A lysine at the very end of the target chain offers a binder both a positive charge and a backbone to hydrogen-bond with. It follows a largely hydrophobic strand flanked by helices in a nucleotide-binding universal stress protein (UspA family) from Tindallia.

Target sequence: MKLLVCVDGSKQGWKALNKAIEIASGCSINEVTLIHVYESVEKNYWIATGEGYYPTEEDFEKLKGLQQNMAEKRKKMLDECAAKFKEEGINPGILLEEGHPAHTIARIADDGNYDMIIMGNRGLGGLKKIFLGSVSNAVIQETKASVLVVK

The starting minibinder, 73 residues long: SIELLAYLPPGKTVSSKELEEILKTAKELVKRINKAGIKPSESEFAVGNIEFYPDPSNAPKGKPPDLTVEVNQ

Computed backbone of the complex, before any changes:
Amino acid sequence: MKLLVCVDGSKQGWKALNKAIEIASGCSINEVTLIHVYESVEKNYWIATGEGYYPTEEDFEKLKGLQQNMAEKRKKMLDECAAKFKEEGINPGILLEEGHPAHTIARIADDGNYDMIIMGNRGLGGLKKIFLGSVSNAVIQETKASVLVVK
Amino acid sequence: SIELLAYLPPGKTVSSKELEEILKTAKELVKRINKAGIKPSESEFAVGNIEFYPDPSNAPKGKPPDLTVEVNQ
């Protein structure tokens, strides 16, 4: 059985990782891959700051610094997740991908013939709604793999 | 025992053979989740694009399930 474990550094993502370790350890599953998918920092920067299509040299250098800082945080997070698996005798693969989270996860799961995707979910504060653009819901619709959503 | 509420995606047609295989996989997944100490309220899952809810409180409100499946007979 091949597991694809989605991690994002959130509390829900860590909860999903811990449950994935319990499943892998309890079921003697050794083919585990950790995946993190991130969206473009450049796009999010321009939206958040309201700055238009005319970035200054200073704006460009600020964006590069932000990108480097985020890359370091992502690597550290993935290394920490992998270390937790290694404590249980499991040496996971690591994938760091840029793109649309749901499309990228679904594509990698199908192309890699993963049997199950494990991911977290963010509750809607006790209100259950169909949430357009929800990563977990979109992954379920776009992959042939089984999807476990940890709550 | 656990009652799984199952929801098919809109417009999906599933043969009896496909459904039998999906339900077998879903029952095995419930047993693995239980063995790992994961409570019914702590997860939901999909097999073959069919969504399964081990805890009815997590299921879509106002929508009757397309199937109900009992596990751990």
């Amino acid at each position: 059985m091949k597991l694809l474990v989605c991690v994002d550094g959130s509390k829900q993502g860590w909860k999903a990782l811990n449950k994935a370790i319990e499943i892998a350890s309890g079921c003697s599953i050794n083919e585990v891959t950790l995946i993190h998918v991130y969206e473009s920092v450049e796009k999010n920067y321009w939206i958040a700051t309201g700055e238009g299509y005319y970035p200054t040299e200073e704006d460009f250098e600020k964006l590069k610094g932000l990108q480097q800082n985020m890359a370091e945080k992502r690597k550290k997070m993935l290394d920490e997740c992998a270390a937790k698996f290694k404590e249980e005798g499991i040496n996971p693969g690591i994938l760091l991908e840029e793109g649309h989270p749901a499309h990228t996860i679904a594509r990698i799961a199908d192309d890699g013939n993963y049997d199950m995707i494990i991911m977290g979910n963010r509750g809607l504060g006790g209100l259950k709604k169909i949430f357009l653009g929800s990563v977990s819901n979109a992954v379920i619709q776009e992959t042939k793999a089984s999807v476990l959503v940890v709550k | 025992s656990i009652e799984l509420l199952a929801y098919l995606p809109p417009g999906k047609t599933v043969s009896s053979k496909e459904l039998e295989e999906i339900l077998k996989t879903a029952k095995e997944l419930v047993k693995r989740i239980n063995k790992a100490g994961i409570k019914p309220s702590e997860s939901e899952f999909a097999v073959g694009n069919i969504e399964f809810y081990p805890d009815p409180s997590n299921a879509p409100k106002g929508k009757p399930p397309d199937l109900t499946v009992e596990v751990n007979q």

The binder's second strand pairs with the target strand at Val147 and Val149, leading to that lysine, Lys151. Its first helix lies against target Ile23, Met116 and Leu148. All structures here are predictions, and every effect on binding is computed from them rather than measured. Each step modifies the incumbent, the best design so far.

## Step 1: I33K and E44D

With I33K and E44D, predicted affinity falls sharply. No reliable complex emerges. Binder Ile33 normally rests on target Leu148, while Glu44 forms a salt bridge with target Lys151. Burying a charge or shortening the acid could each be responsible.

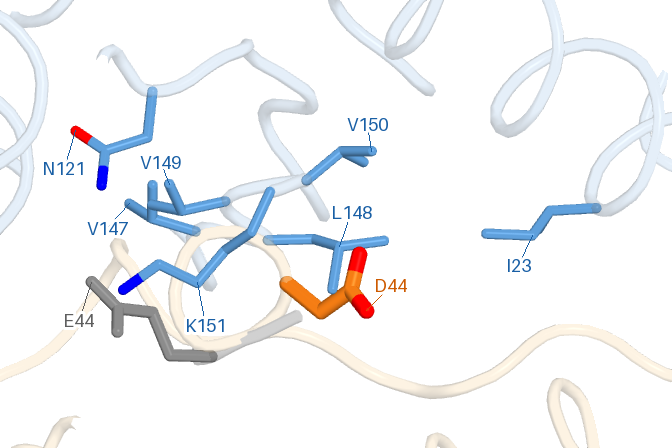
E44D overlaid on the earlier pose near Val149 and Lys151, with the old side chain gray, the new one orange and target residues blue. Throughout, dashed lines are the polar contacts of just the one model drawn; a bond that most other predictions lack is treated as absent in the text.

## Step 2: E42W and A59G

The E42W and A59G variant scores far below the incumbent. Its placement is uncertain. Binder Glu42, in a loop, pairs with target Lys19, whereas Ala59 has no lasting contact, so replacing the acid with a bulky ring is the likelier cause.

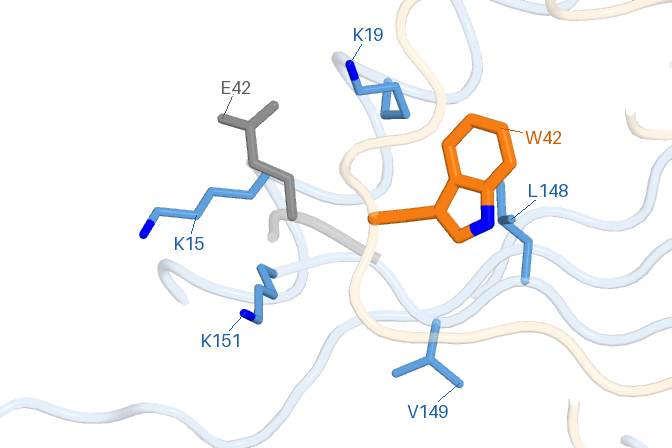
E42W beside target Lys15, Lys19 and Lys151.

## Step 3: F45K and N49T

Predicted affinity is much lower with F45K and N49T. The binder has no clear docking position. Its strand residue Phe45 ordinarily covers target Leu148, and its loop residue Asn49 hydrogen-bonds to the backbone of target Ile140. Either substitution could disturb the fit.

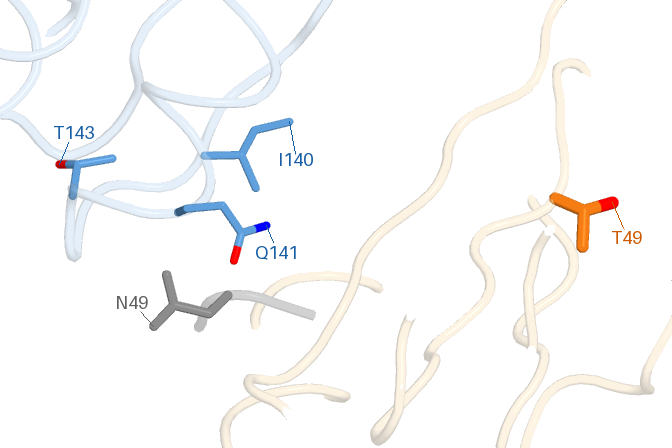
N49T overlaid on the earlier pose, near target Ile140 and Gln141.

## Step 4: R32M

R32M lowers predicted affinity steeply. In the incumbent's first helix, Arg32 lies against target Met1 and Cys27. Methionine seems chemically suited to those neighbours, yet no dependable complex is predicted, and the contacts do not explain why.

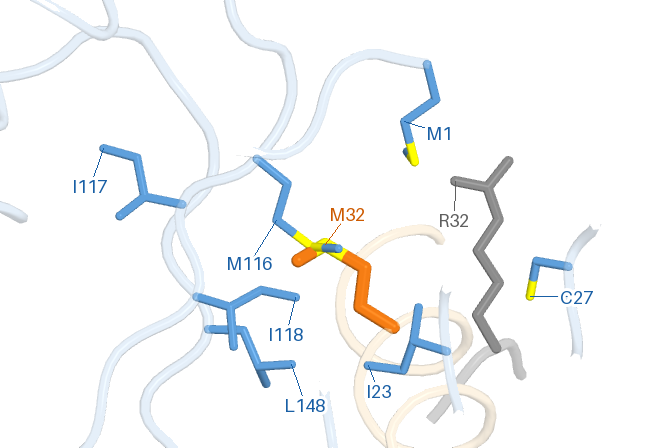
R32M overlaid on the earlier pose, near target Met1, Cys27 and Met116.

## Step 5: N49T

On its own, N49T scores far below the incumbent, which is still the starting design. The binding geometry is unresolved. Threonine is branched and lacks asparagine's amide, so it may fit poorly by target Ile140 or distort the binder loop.

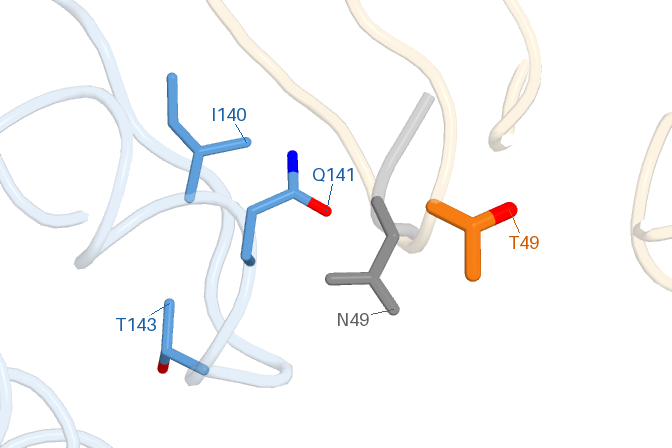
N49T on the earlier pose, with target Ile140, Gln141 and Thr143.

## Step 6: R32M and E51R

When R32M is combined with E51R, predicted affinity rises greatly, and both are carried forward. Binder Met32 retains the contacts with target Met1 and Cys27. On the third strand, Glu51 only grazed the target, but Arg51 hydrogen-bonds to its Asn137 and leans on its Ile140. Binder Asn49 loses its hydrogen bond.

Comparison with step 4 credits E51R, at least alongside Met32. The benefit could come from the new contacts or from removing the acid.

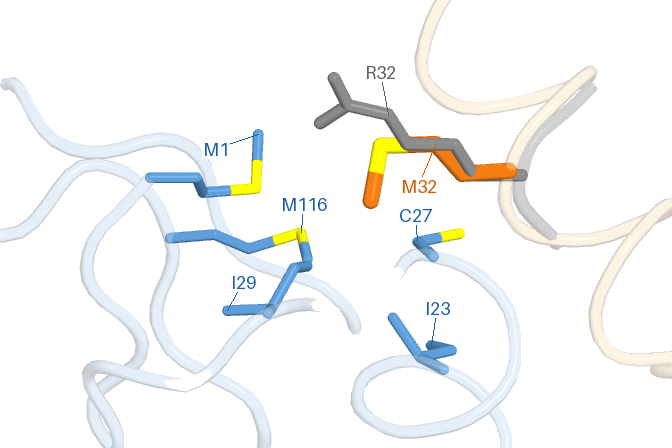
R32M among target Met1, Cys27 and Met116.

## Step 7: M32S and F45N

Together, M32S and F45N score far below the new incumbent. No convincing arrangement is found. Both put smaller polar groups against nonpolar target surface, at Met1 and Cys27 and at Leu148 respectively, probably sacrificing hydrophobic packing.

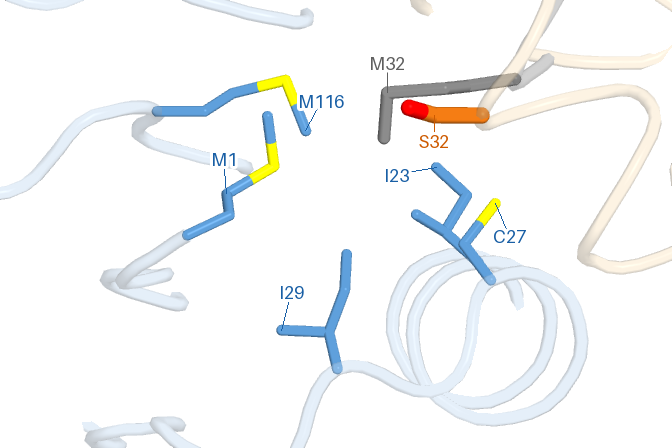
M32S overlaid on the earlier pose, near target Met1 and Cys27.

## Step 8: E42D and V47I

Predicted affinity falls a long way with E42D and V47I. Binder Asp42 keeps the backbone hydrogen bond to target Lys151 but loses the salt bridge to Lys19, while binder Ile47 settles against target Ser146. Aspartate's shorter reach is the likelier problem, though the effects are not separated.

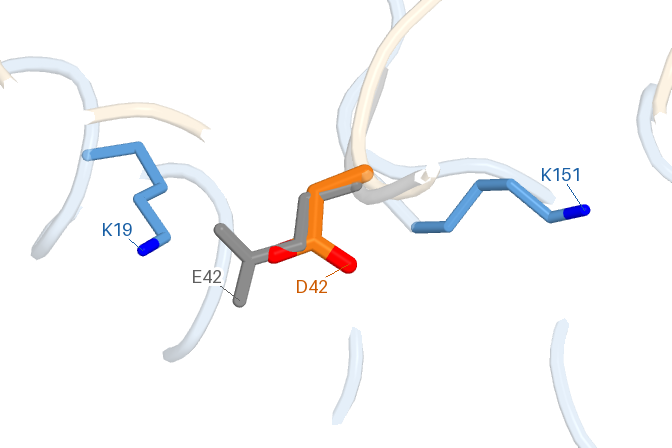
E42D with target Lys19 and Lys151.

## Step 9: A46Q

A46Q scores below the incumbent. Like alanine, glutamine at this strand position touches target Ile140 and pairs with the backbone of Val147. The unchanged contacts offer no explanation, although a polar amide may be costly in such nonpolar surroundings.

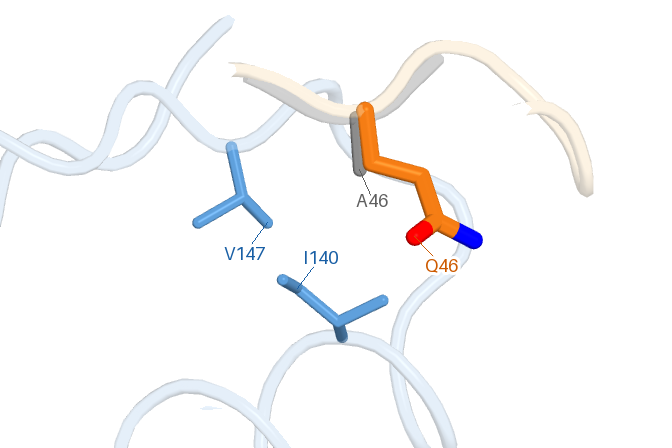
A46Q beside target Ile140 and Val147.

## Step 10: E44R and V47L

With E44R and V47L, predicted affinity is far lower. The binder cannot be placed reliably. Its Val47 only brushed target Ser146, but Glu44 paired with target Lys151, so arginine plausibly turns an attraction into repulsion.

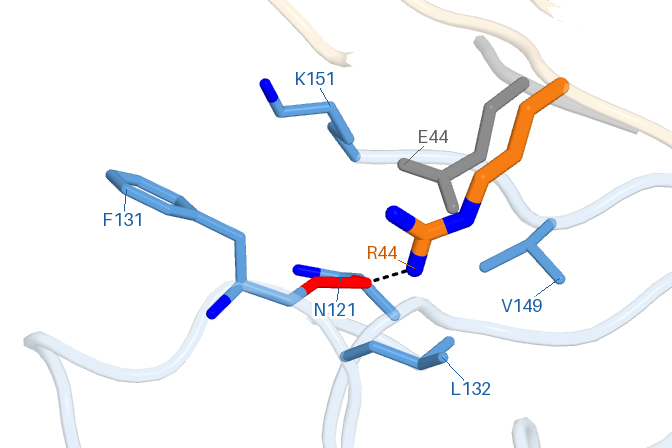
E44R near target Leu132, Val149 and Lys151.

## Step 11: E42G

E42G brings a large fall in predicted affinity. The backbone bond to target Lys151 survives, but the Lys19 salt bridge disappears. Binder Ile33 also leaves target Leu148, and Ala36 shifts from target Glu22 and Ile23 to Gly26. The glutamate therefore seems to help hold the neighbouring binder helix in place.

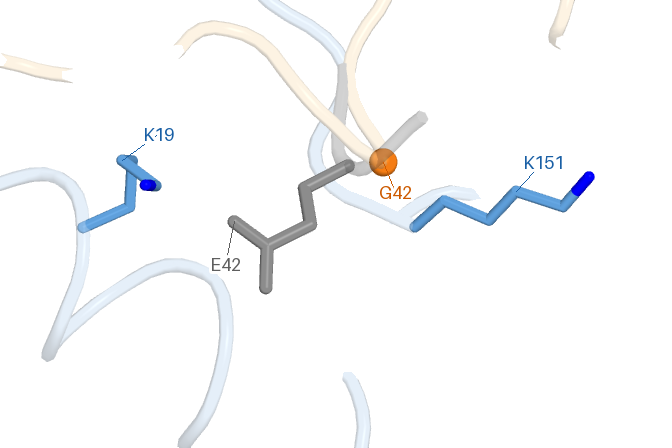
E42G with target Lys19 and Lys151.

## Step 12: T25V and I38A

The pair T25V and I38A scores far below the incumbent. The model gives no trustworthy complex. Binder Thr25 hardly reaches target Ser146, whereas loop residue Ile38 sits against target Lys19 and Ile23. Alanine probably leaves that space underfilled.

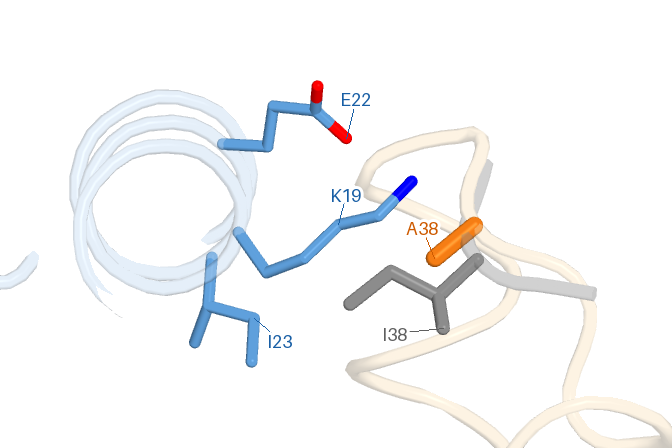
I38A overlaid on the earlier pose, near target Lys19, Glu22 and Ile23.

## Step 13: L29I and R51V

Predicted affinity rises with L29I and R51V, making this variant the incumbent. Binder helix residue Ile29 meets target Met116, as leucine did. Val51 gives up the bond to target Asn137 and only skims Ile140. Meanwhile, binder Asn49 regains its hydrogen bond, and Glu44 loses its packing against target Val149. Neither substitution can take sole credit, but arginine's contacts appear dispensable.

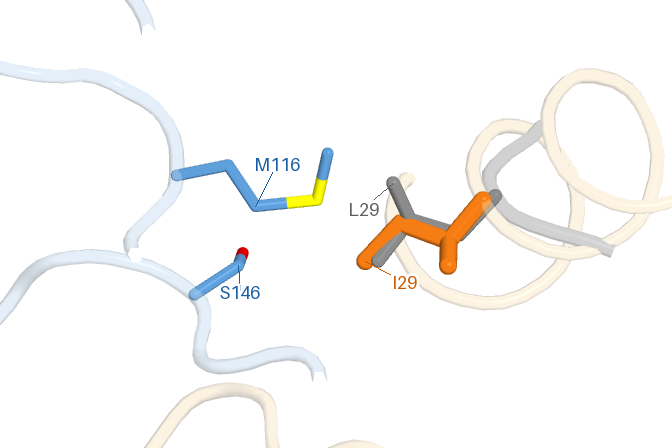
L29I beside target Met116 and Ser146.

## Step 14: A36Y and S57E

Introducing A36Y and S57E makes predicted affinity much lower. No well-defined binding mode remains. Binder Ala36 fits against the target helix at Glu22 and Ile23, where tyrosine may be too large. Ser57, in a binder loop, has no stable contact to lose.

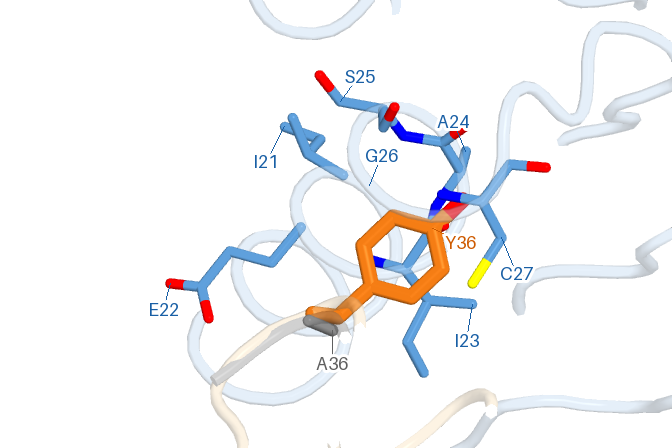
A36Y overlaid on the earlier pose, near target Glu22, Ile23 and Gly26.

## Step 15: S43V

S43V scores above the incumbent and is kept. Serine made only glancing contact with the target strand, whereas valine nestles against its Leu148 and Val150. Binder Met32 also reaches target Met116, and Glu44 again lies against target Val149. Valine's nonpolar surface and preference for strands both plausibly help.

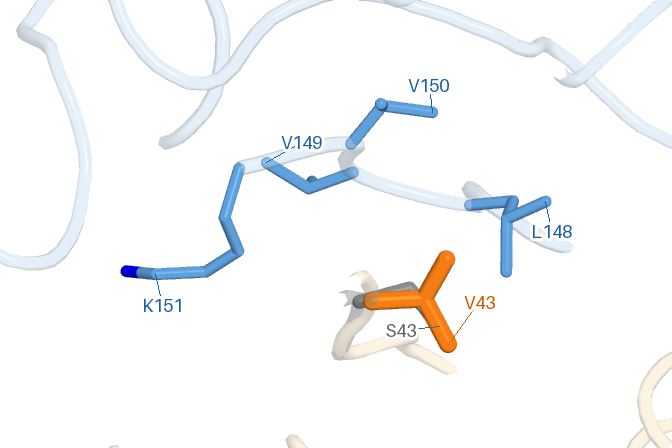
S43V beside target Leu148 and Val150.

## Step 16: V51R and P64E

Predicted affinity is essentially unchanged by V51R and P64E, so the incumbent stays. Binder Arg51 recovers its contacts with target Asn137 and Ile140 while Asn49 loses its bond, suggesting an even trade. Binder loop position 64 makes no persistent contact either way.

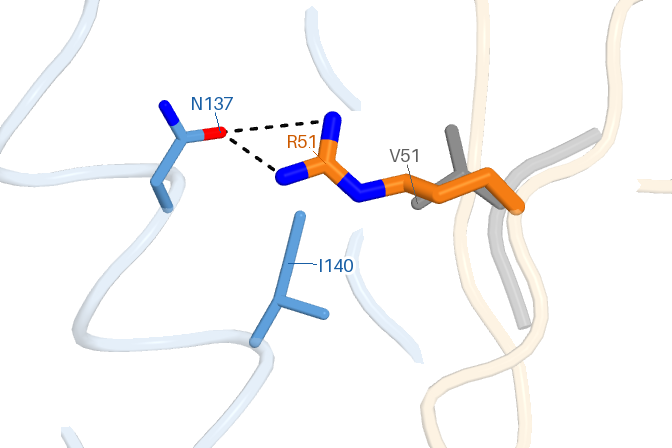
V51R with target Asn137 and Ile140.

## Step 17: I33K

I33K alone sends predicted affinity far down. Binder Ile33 touches target Leu148 only lightly here, and lysine finds no steady partner. Binder Ile29 also loses contact with target Met116, suggesting that the charge unsettles the helix's hydrophobic face.

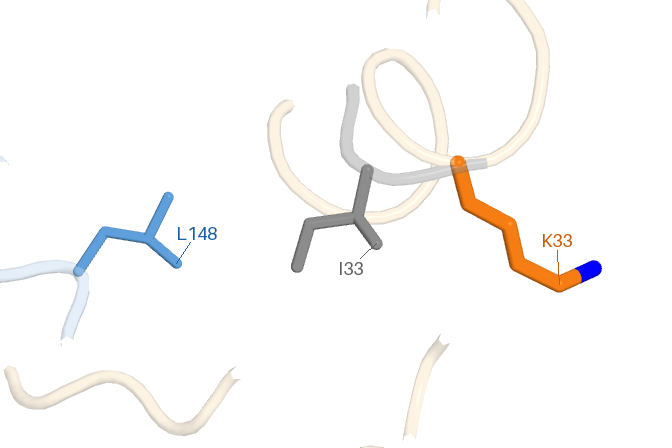
I33K near target Leu148.

## Step 18: F45V and A46F

F45V with A46F scores about level with the incumbent and is not kept. Binder Val45 largely withdraws from target Leu148, while Phe46 spreads across target Leu132, Ile140 and Val149. Binder Val43, Glu44 and Asn49 lose contacts, and Ile38 gains target Glu22. The added packing may offset the losses.

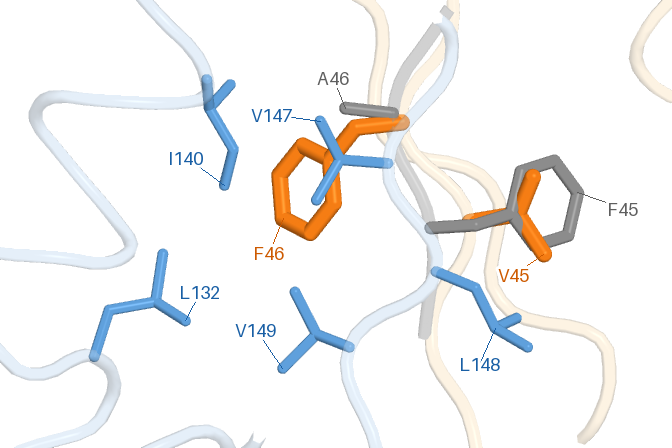
A46F and F45V with target Leu132, Ile140, Leu148 and Val149.

## What the target wants

The best design comes from step 15. It carries L29I, R32M, S43V and E51V relative to the start, and its predicted affinity is far higher.

Its sequence: SIELLAYLPPGKTVSSKELEEILKTAKEIVKMINKAGIKPSEVEFAVGNIVFYPDPSNAPKGKPPDLTVEVNQ

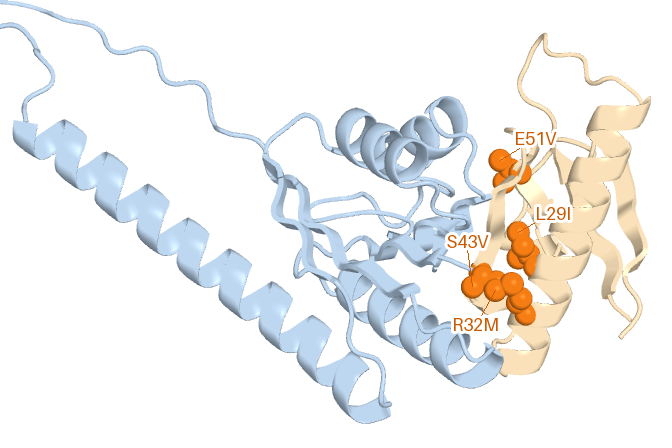
The final complex, with the target pale blue, the binder pale orange and side chains that differ from the start as orange spheres.

The predictions favor a binder whose backbone pairs with target Val147, Val149 and Lys151, supported by glutamates at binder positions 42 and 44 that reach target Lys19 and Lys151. They also favor nonpolar packing: binder Val43 and Phe45 over target Leu148, Ile29 and Met32 against target Met116, and Ile38 against target Ile23.

Elsewhere on the binder, the preferred choices are a hydrophobic residue at 33, asparagine at 49 and probably a small residue at 36. Position 51 accepts valine or arginine in place of glutamate. Position 46 takes alanine, or phenylalanine when paired with Val45.

Single substitutions argue against lysine at 33, glycine at 42, glutamine at 46, threonine at 49, and methionine at 32 while Glu51 remains. Paired substitutions warn, less conclusively, against shortening either interface glutamate, reversing the charge at 44, trimming Ile38 or making position 45 polar.